Scientist: The target is a DUF2795 domain-containing protein from Cupriavidus: MADSKPQAPSGSPDPTALQKALKGLDYPATRGALISTARDNHADDHIINALMRIPEQNYEGFTQVSEAVAAHQGDPAR

The starting nanobody, numbered sequentially, is: QVKLEESGGGLVQAGRSLRLSCAASEHLSDLFEVGWFRQAPGKERESVAVILIDYDSISYADSVKGRFTISRDNAKKTLYLQMNSLKPEDTAVYYCAALARGSGGKHSWGQGTQVTVSS

Co-folded model of the target and the binder:
């Protein structure tokens, strides 16, 4: 009946769910490595879409990823 | 493990163009990500232009948008970077990189090709 996780209008994923989606990733990591790892960990589309919005740069750890996701959650494709 | 070999670097004057090629040991359509990165002296390696194959998505660094174009020829297993309107700030070693599906997020890297842009 209910989704396992409701979609917020902001598009900001739960940091715990984001961390789980990136389990096993070695840092530093590119945006592509984040997305690939999240796909391999069966992350839902909300998380994949959030990762698609972050900048192309080297991410030195989960904190930088989480901050980038939060900072770009307001950048939806219109 | 995919093998990558860059070519096409050199010394060019600002405002001119250069085309880089990257020969891959397998078809690019079999990869998750292919792209170009660069590292200038004293700086971290940065993404320049990447293709996410599954999403048919191309992204560029802001500093190169409108000047650089990534493209591919899958039959020739070759990735290209057309670099127009080159600036001294584009001076760097340029690397071809690929991310295979199921690689745990680990890229294969070429050896790099030097691009030097003079005033």
């Amino acid at each position: 009946m209910a989704d396992s996780k409701p979609q917020a209008p902001s598009g900001s994923p739960d940091p715990t769910a984001l961390q789980k989606a990136l389990k096993g990733l070695d840092y530093p990591a590119t945006r592509g490595a984040l997305i690939s790892t999240a796909r391999d960990n069966h992350a839902d589309d909300h998380i994949i879409n959030a990762l698609m919005r972050i900048p192309e740069q080297n991410y030195e750890g989960f904190t930088q990823v989480s901050e980038a996701v939060a900072a770009h959650q307001g950048d939806p494709a219109r | 493990q995919v093998k990558l070999e860059e070519s096409g670097g050199g010394l060019v004057q600002a405002g001119r163009s250069l085309r880089l090629s990257c020969a891959a040991s397998e078809h690019l359509s079999d990869l998750f990500e292919v792209g170009w990165f660069r590292q200038a002296p004293g700086k971290e390696r940065e993404s320049v232009a990447v293709i996410l194959i599954d999403y048919d998505s191309i992204s560029y660094a802001d500093s190169v948008k409108g000047r650089f174009t990534i493209s591919r020829d899958n039959a020739k297993k070759t990735l290209y970077l057309q670099m127009n309107s080159l600036k001294p700030e584009d001076t760097a070693v340029y690397y071809c990189a690929a991310l295979a599906r199921g690689s745990g997020g680990k890229h294969s890297w070429g050896q790099g090709t030097q691009v030097t842009v003079s005033s």

All structures and outcomes here are model predictions rather than measurements.

What does Gly105Ala in the binder's CDR3 do?

Colleague: It is predicted to be tolerated. Glycine only grazes target Ala33 and Thr37, while alanine's methyl rests against Ala33. That extra contact brings no clear gain, so the starting design remains the template for the next mutant.

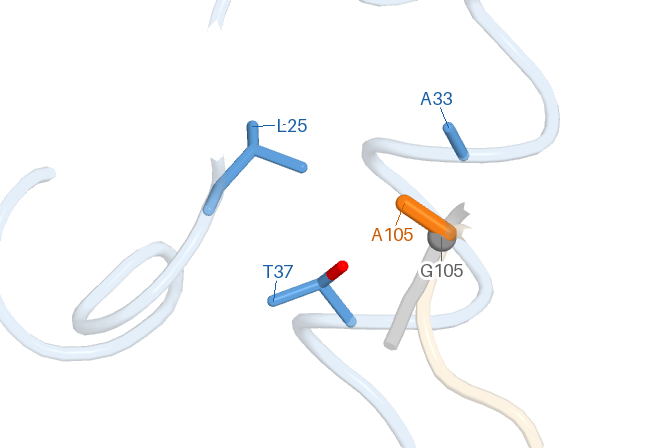
Gly105Ala near target Leu25, Ala33 and Thr37, with the old residue gray, the new one orange and the target blue. In every panel, a dashed line is a polar contact in that particular model; the text follows the consensus of the predictions, so the two can differ.

Scientist: What about Val50His in CDR2?

Colleague: Computed binding goes up. Valine scarcely reaches target Glu56, whereas histidine packs against it. A longer, polar side chain plausibly suits this acidic loop residue better. This mutant becomes the template.

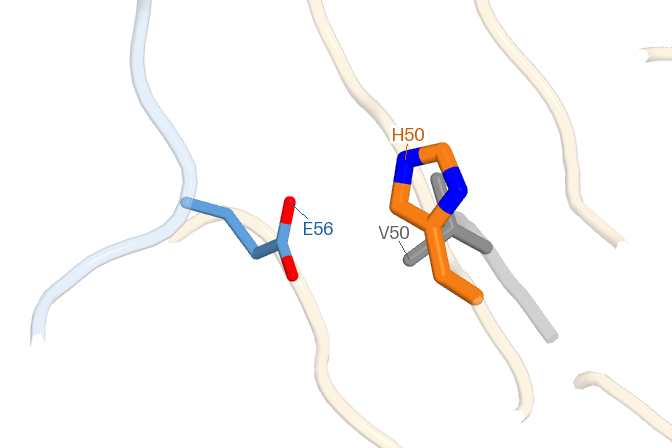
Val50His beside target Glu56.

Scientist: And Asp54Asn with Tyr55Ser, also in CDR2?

Colleague: The pair is predicted to be severely damaging. In the template, Asp54 lightly touches target Arg39, while Tyr55 hydrogen-bonds to that arginine and lies against target Ile48 and Met52. The mutant has no reliable bound arrangement. Losing the ring is a plausible cause, but a charge disappears too.

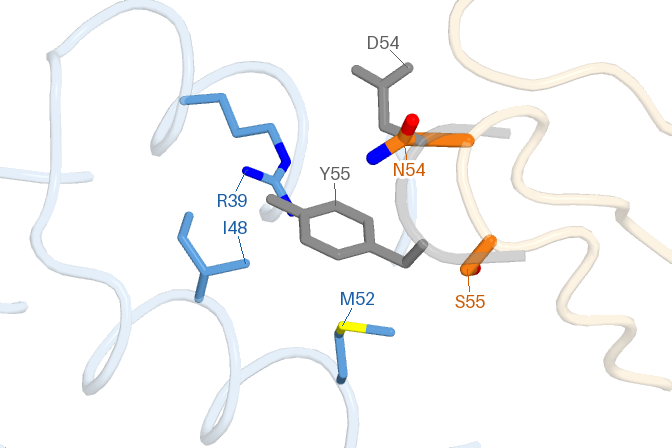
Asp54Asn and Tyr55Ser with target Arg39, Ile48 and Met52.

Scientist: How do Leu31Phe in CDR1 and Gly102His in CDR3 fare together?

Colleague: Computed binding is essentially unchanged. Neither residue at binder position 31 keeps a consistent hold on the target. Gly102 bonds to target Asp40 through its backbone, while histidine both hydrogen-bonds to it and packs against it. The template stays as it is.

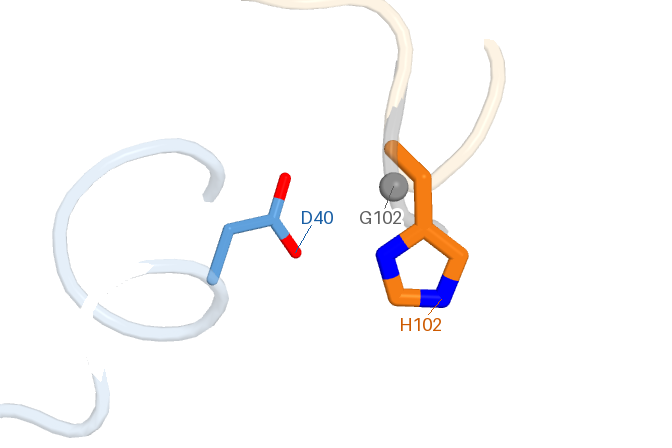
Gly102His beside target Asp40.

Scientist: What happens with Ser57Tyr in CDR2?

Colleague: It is disfavored by the calculation. Serine brushes target Arg31, Met52 and Arg78. Tyrosine packs against Met52 and hydrogen-bonds to its backbone, so the contacts alone don't explain the decline. A bulky ring may sit poorly near the two arginines.

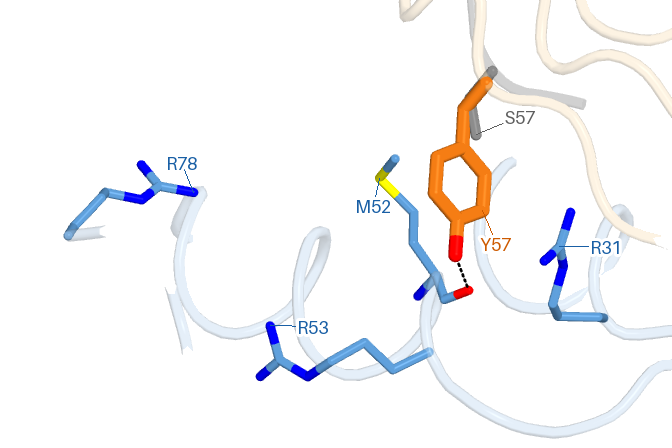
Ser57Tyr among target Arg31, Met52, Arg53 and Arg78.

Scientist: And Ile58Glu in CDR2 with Gly105Leu?

Colleague: These are expected to hurt badly. Ile58 makes a backbone hydrogen bond to target Arg78, but glutamate hardly touches that residue, despite its opposite charge. Leu105 loses glycine's light contact with target Ala33, Ser36 and Thr37. Binder Tyr55 also leaves target Ile48 as contacts rearrange. Either substitution could be responsible.

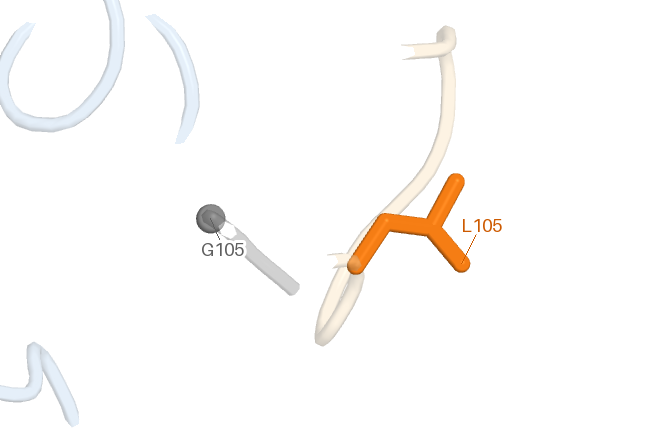
Gly105Leu, with the old binder laid onto the new pose and no target residue close enough to draw.

Scientist: What does Asp54Pro do?

Colleague: It is predicted to diminish binding. Aspartate sits at the edge of target Arg39, while proline makes no lasting contact. Removing a complementary charge, or constraining the backbone next to binder Tyr55, might account for the loss.

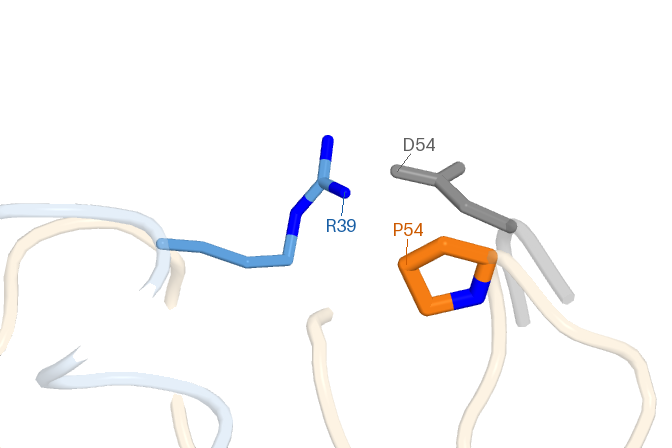
Asp54Pro near target Arg39.

Scientist: What about Ser57Asp?

Colleague: The calculation finds it about neutral. Aspartate replaces serine's faint contacts with salt bridges to target Arg31 and Arg78, plus packing against Met52. The charges match, but the cost of stripping water from them may offset the gain. It isn't carried forward here.

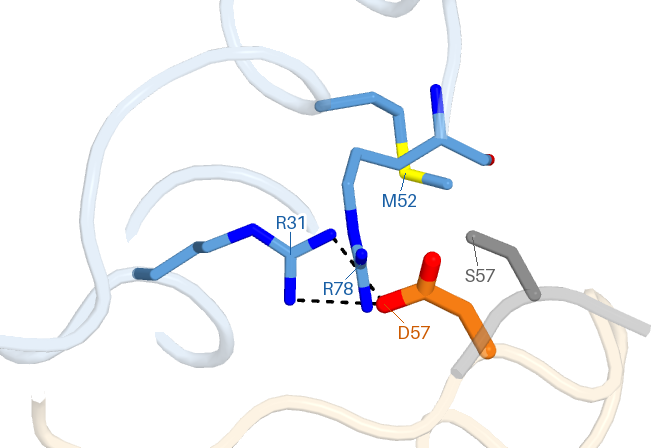
Ser57Asp with target Arg31, Met52 and Arg78.

Scientist: And Glu33Thr in CDR1 with Ser57Leu?

Colleague: Computed binding goes down sharply. Binder Glu33 lies near target Glu56, so threonine would remove a possible repulsion, while leucine puts a hydrophobic group where serine skims the target's arginines. No dependable complex emerges, leaving no new contacts to apportion the blame.

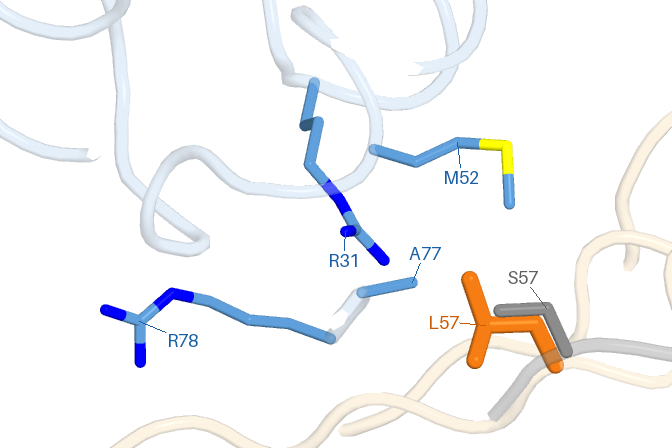
Ser57Leu with target Arg31, Met52, Ala77 and Arg78.

Scientist: How does Tyr55Val fare?

Colleague: It is strongly disfavored by the calculation. Tyrosine hydrogen-bonds to target Arg39 and covers Ile48 and Met52, whereas valine just grazes Met52. Binder His107 also loses its packing against target Thr30. This single substitution suggests that hydrophobicity isn't enough: the site seems to need tyrosine's reach, its hydroxyl or both.

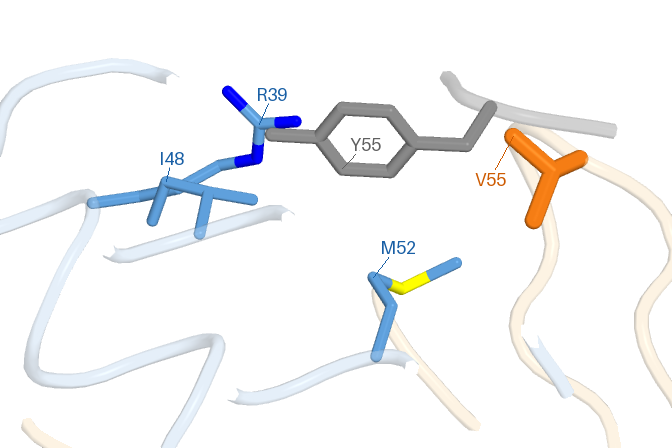
Tyr55Val with target Arg39, Ile48 and Met52.

Scientist: What about His50Val with Ser103Pro in CDR3?

Colleague: The combination is predicted to diminish binding greatly. Valine here packs against target Glu56, as histidine does. Serine lightly touches target Ser36 and Asp40, and proline only Asp40. Elsewhere, binder Tyr55 loses its hydrogen bond to target Arg39. Undoing the earlier gain probably contributes, and proline may distort CDR3.

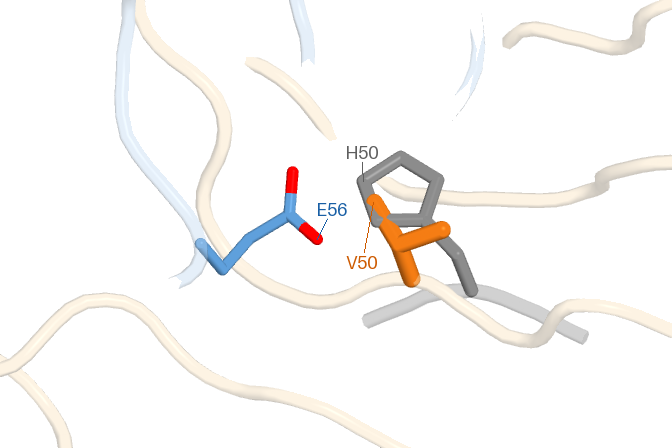
His50Val beside target Glu56.

Scientist: And Ser57Asp together with Gly102His?

Colleague: That is predicted to be advantageous. Asp57 again turns slight contacts into salt bridges with target Arg31 and Arg78, and packs against Met52. His102 adds packing to the hydrogen bonding at target Asp40, and binder Tyr55 gains contact with target Ile35. Both substitutions appear in earlier neutral mutants, so modest benefits may be adding up. This becomes the template.

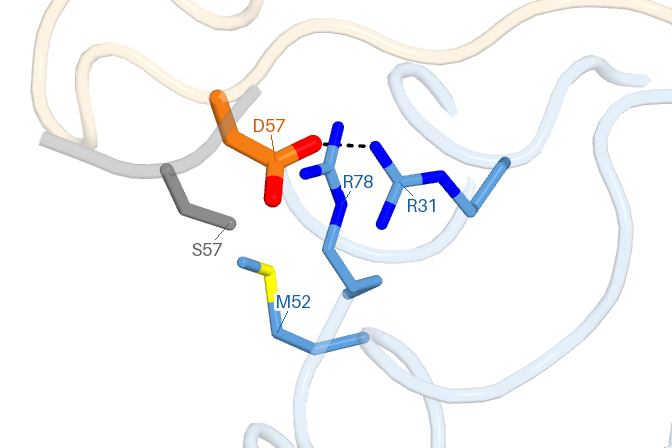
Ser57Asp with target Arg31, Met52 and Arg78.

Scientist: What do Tyr55Phe and Ser59Ile in CDR2 do?

Colleague: They are expected to hurt considerably. Phenylalanine keeps tyrosine's packing against target Ile35, Arg39 and Met52 and adds Ile48, but cannot hydrogen-bond to Arg39. Isoleucine lies against target Arg31 and Glu56, but lacks serine's hydrogen bond to Glu56. Extra packing apparently cannot replace the two hydroxyls, though their separate importance is unresolved.

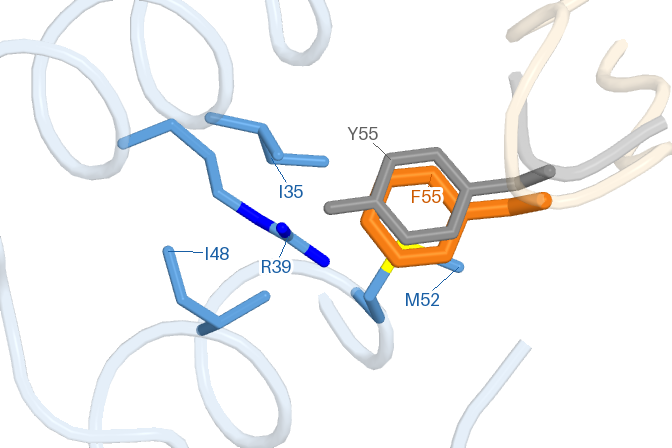
Tyr55Phe with target Ile35, Arg39, Ile48 and Met52.

Scientist: How about Leu31Phe with Ala100Arg in CDR3?

Colleague: This pair is predicted to boost binding. Binder position 31 still has no stable contact, and Arg100 merely brushes target Ser36, where alanine has no regular partner. Binder His102 gains a backbone hydrogen bond to target Asp40. The direct contacts explain little, so the benefit may come through loop shape. Both substitutions enter the template.

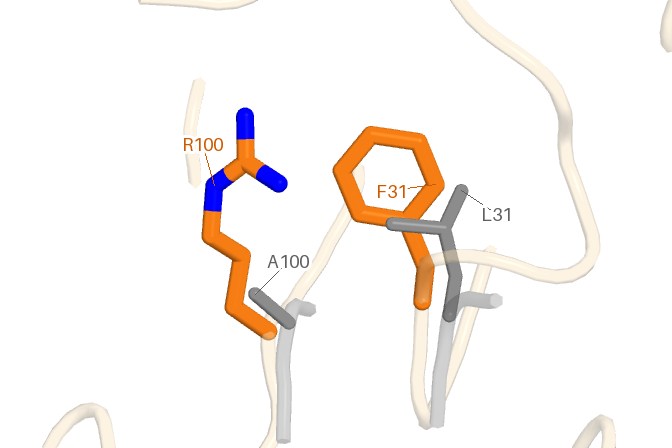
Leu31Phe and Ala100Arg, with no target residue close enough to draw.

Scientist: And Asp57Phe?

Colleague: Computed binding goes down. Phenylalanine packs against target Met52, Ala77 and Arg78, but gives up aspartate's salt bridges to Arg31 and Arg78. Binder Glu33 also loses a hydrogen bond to target Thr30. As with tyrosine, a ring seems a poor match for this positively charged spot.

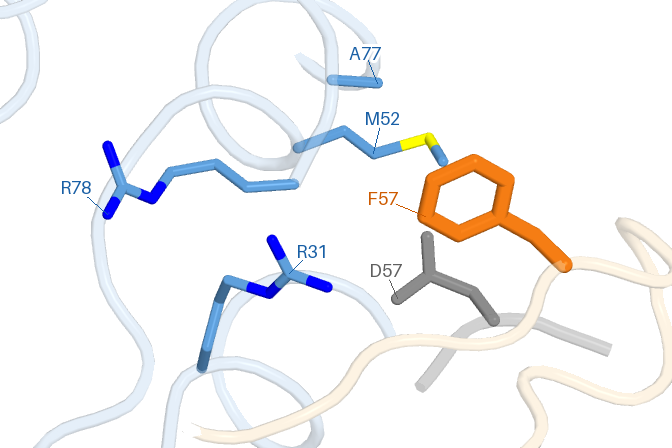
Asp57Phe with target Arg31, Met52, Ala77 and Arg78.

Scientist: What about Tyr55Asn with Asp57Glu?

Colleague: They are predicted to be very damaging. Asparagine scarcely reaches target Met52, losing tyrosine's grip on Ile35 and Arg39. Glutamate keeps the salt bridge to target Arg31, but trades the one to Arg78 for packing and a bond to its backbone, and leaves Met52. Given the valine result, losing Tyr55 is probably the larger problem, although glutamate may contribute.

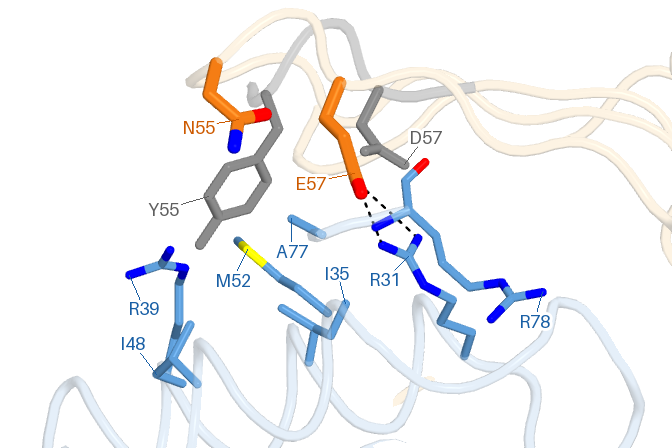
Tyr55Asn and Asp57Glu with target Arg31, Ile35, Arg39, Ile48, Met52, Ala77 and Arg78.

Scientist: Which design comes out best overall?

Colleague: The template carrying Leu31Phe, Val50His, Ser57Asp, Ala100Arg and Gly102His. It is predicted to bind far better than the starting nanobody, with a confidently modelled interface.

Its sequence is: QVKLEESGGGLVQAGRSLRLSCAASEHLSDFFEVGWFRQAPGKERESVAHILIDYDDISYADSVKGRFTISRDNAKKTLYLQMNSLKPEDTAVYYCAALRRHSGGKHSWGQGTQVTVSS

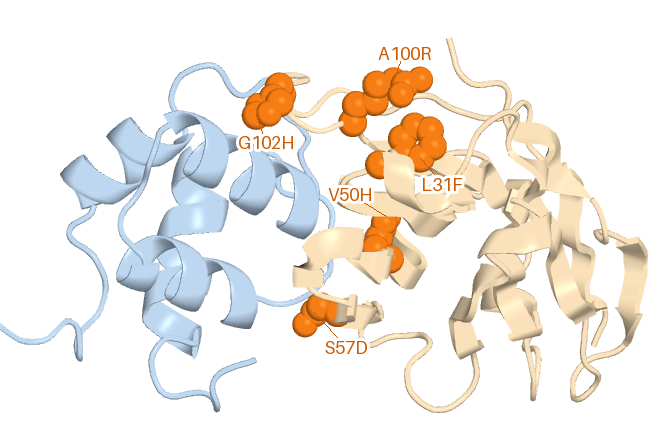
The final complex, with the target pale blue, the binder pale orange and side chains that differ from the start as orange spheres.

Scientist: So what does this target want from a binder?

Colleague: The predictions favor tyrosine at binder position 55, with its ring against target Ile35 and Met52 and a hydrogen bond to Arg39. Binder Phe32 covers the neighboring helical surface, including target Ile35 and Ser36.

Around that patch, they favor polar partners. Binder His50 and Ser59 meet target Glu56, and the backbone of binder Ile58 bonds to target Arg78. Aspartate at binder position 57 bridges target Arg31 and Arg78, and is favored in combination with His102 at target Asp40. Binder Lys106 pairs with target Asp26, while binder Phe37 and His107 rest against target Thr30. Phe31 and Arg100 in the binder are favored as a pair, probably indirectly.

The predictions argue against replacing Tyr55, putting aromatic rings at binder position 57 or placing proline at 54. More tentatively, they disfavor the mutants that trade hydroxyls for hydrophobic packing or add bulk or proline within CDR3 positions 103 to 105, though those changes come only in combinations.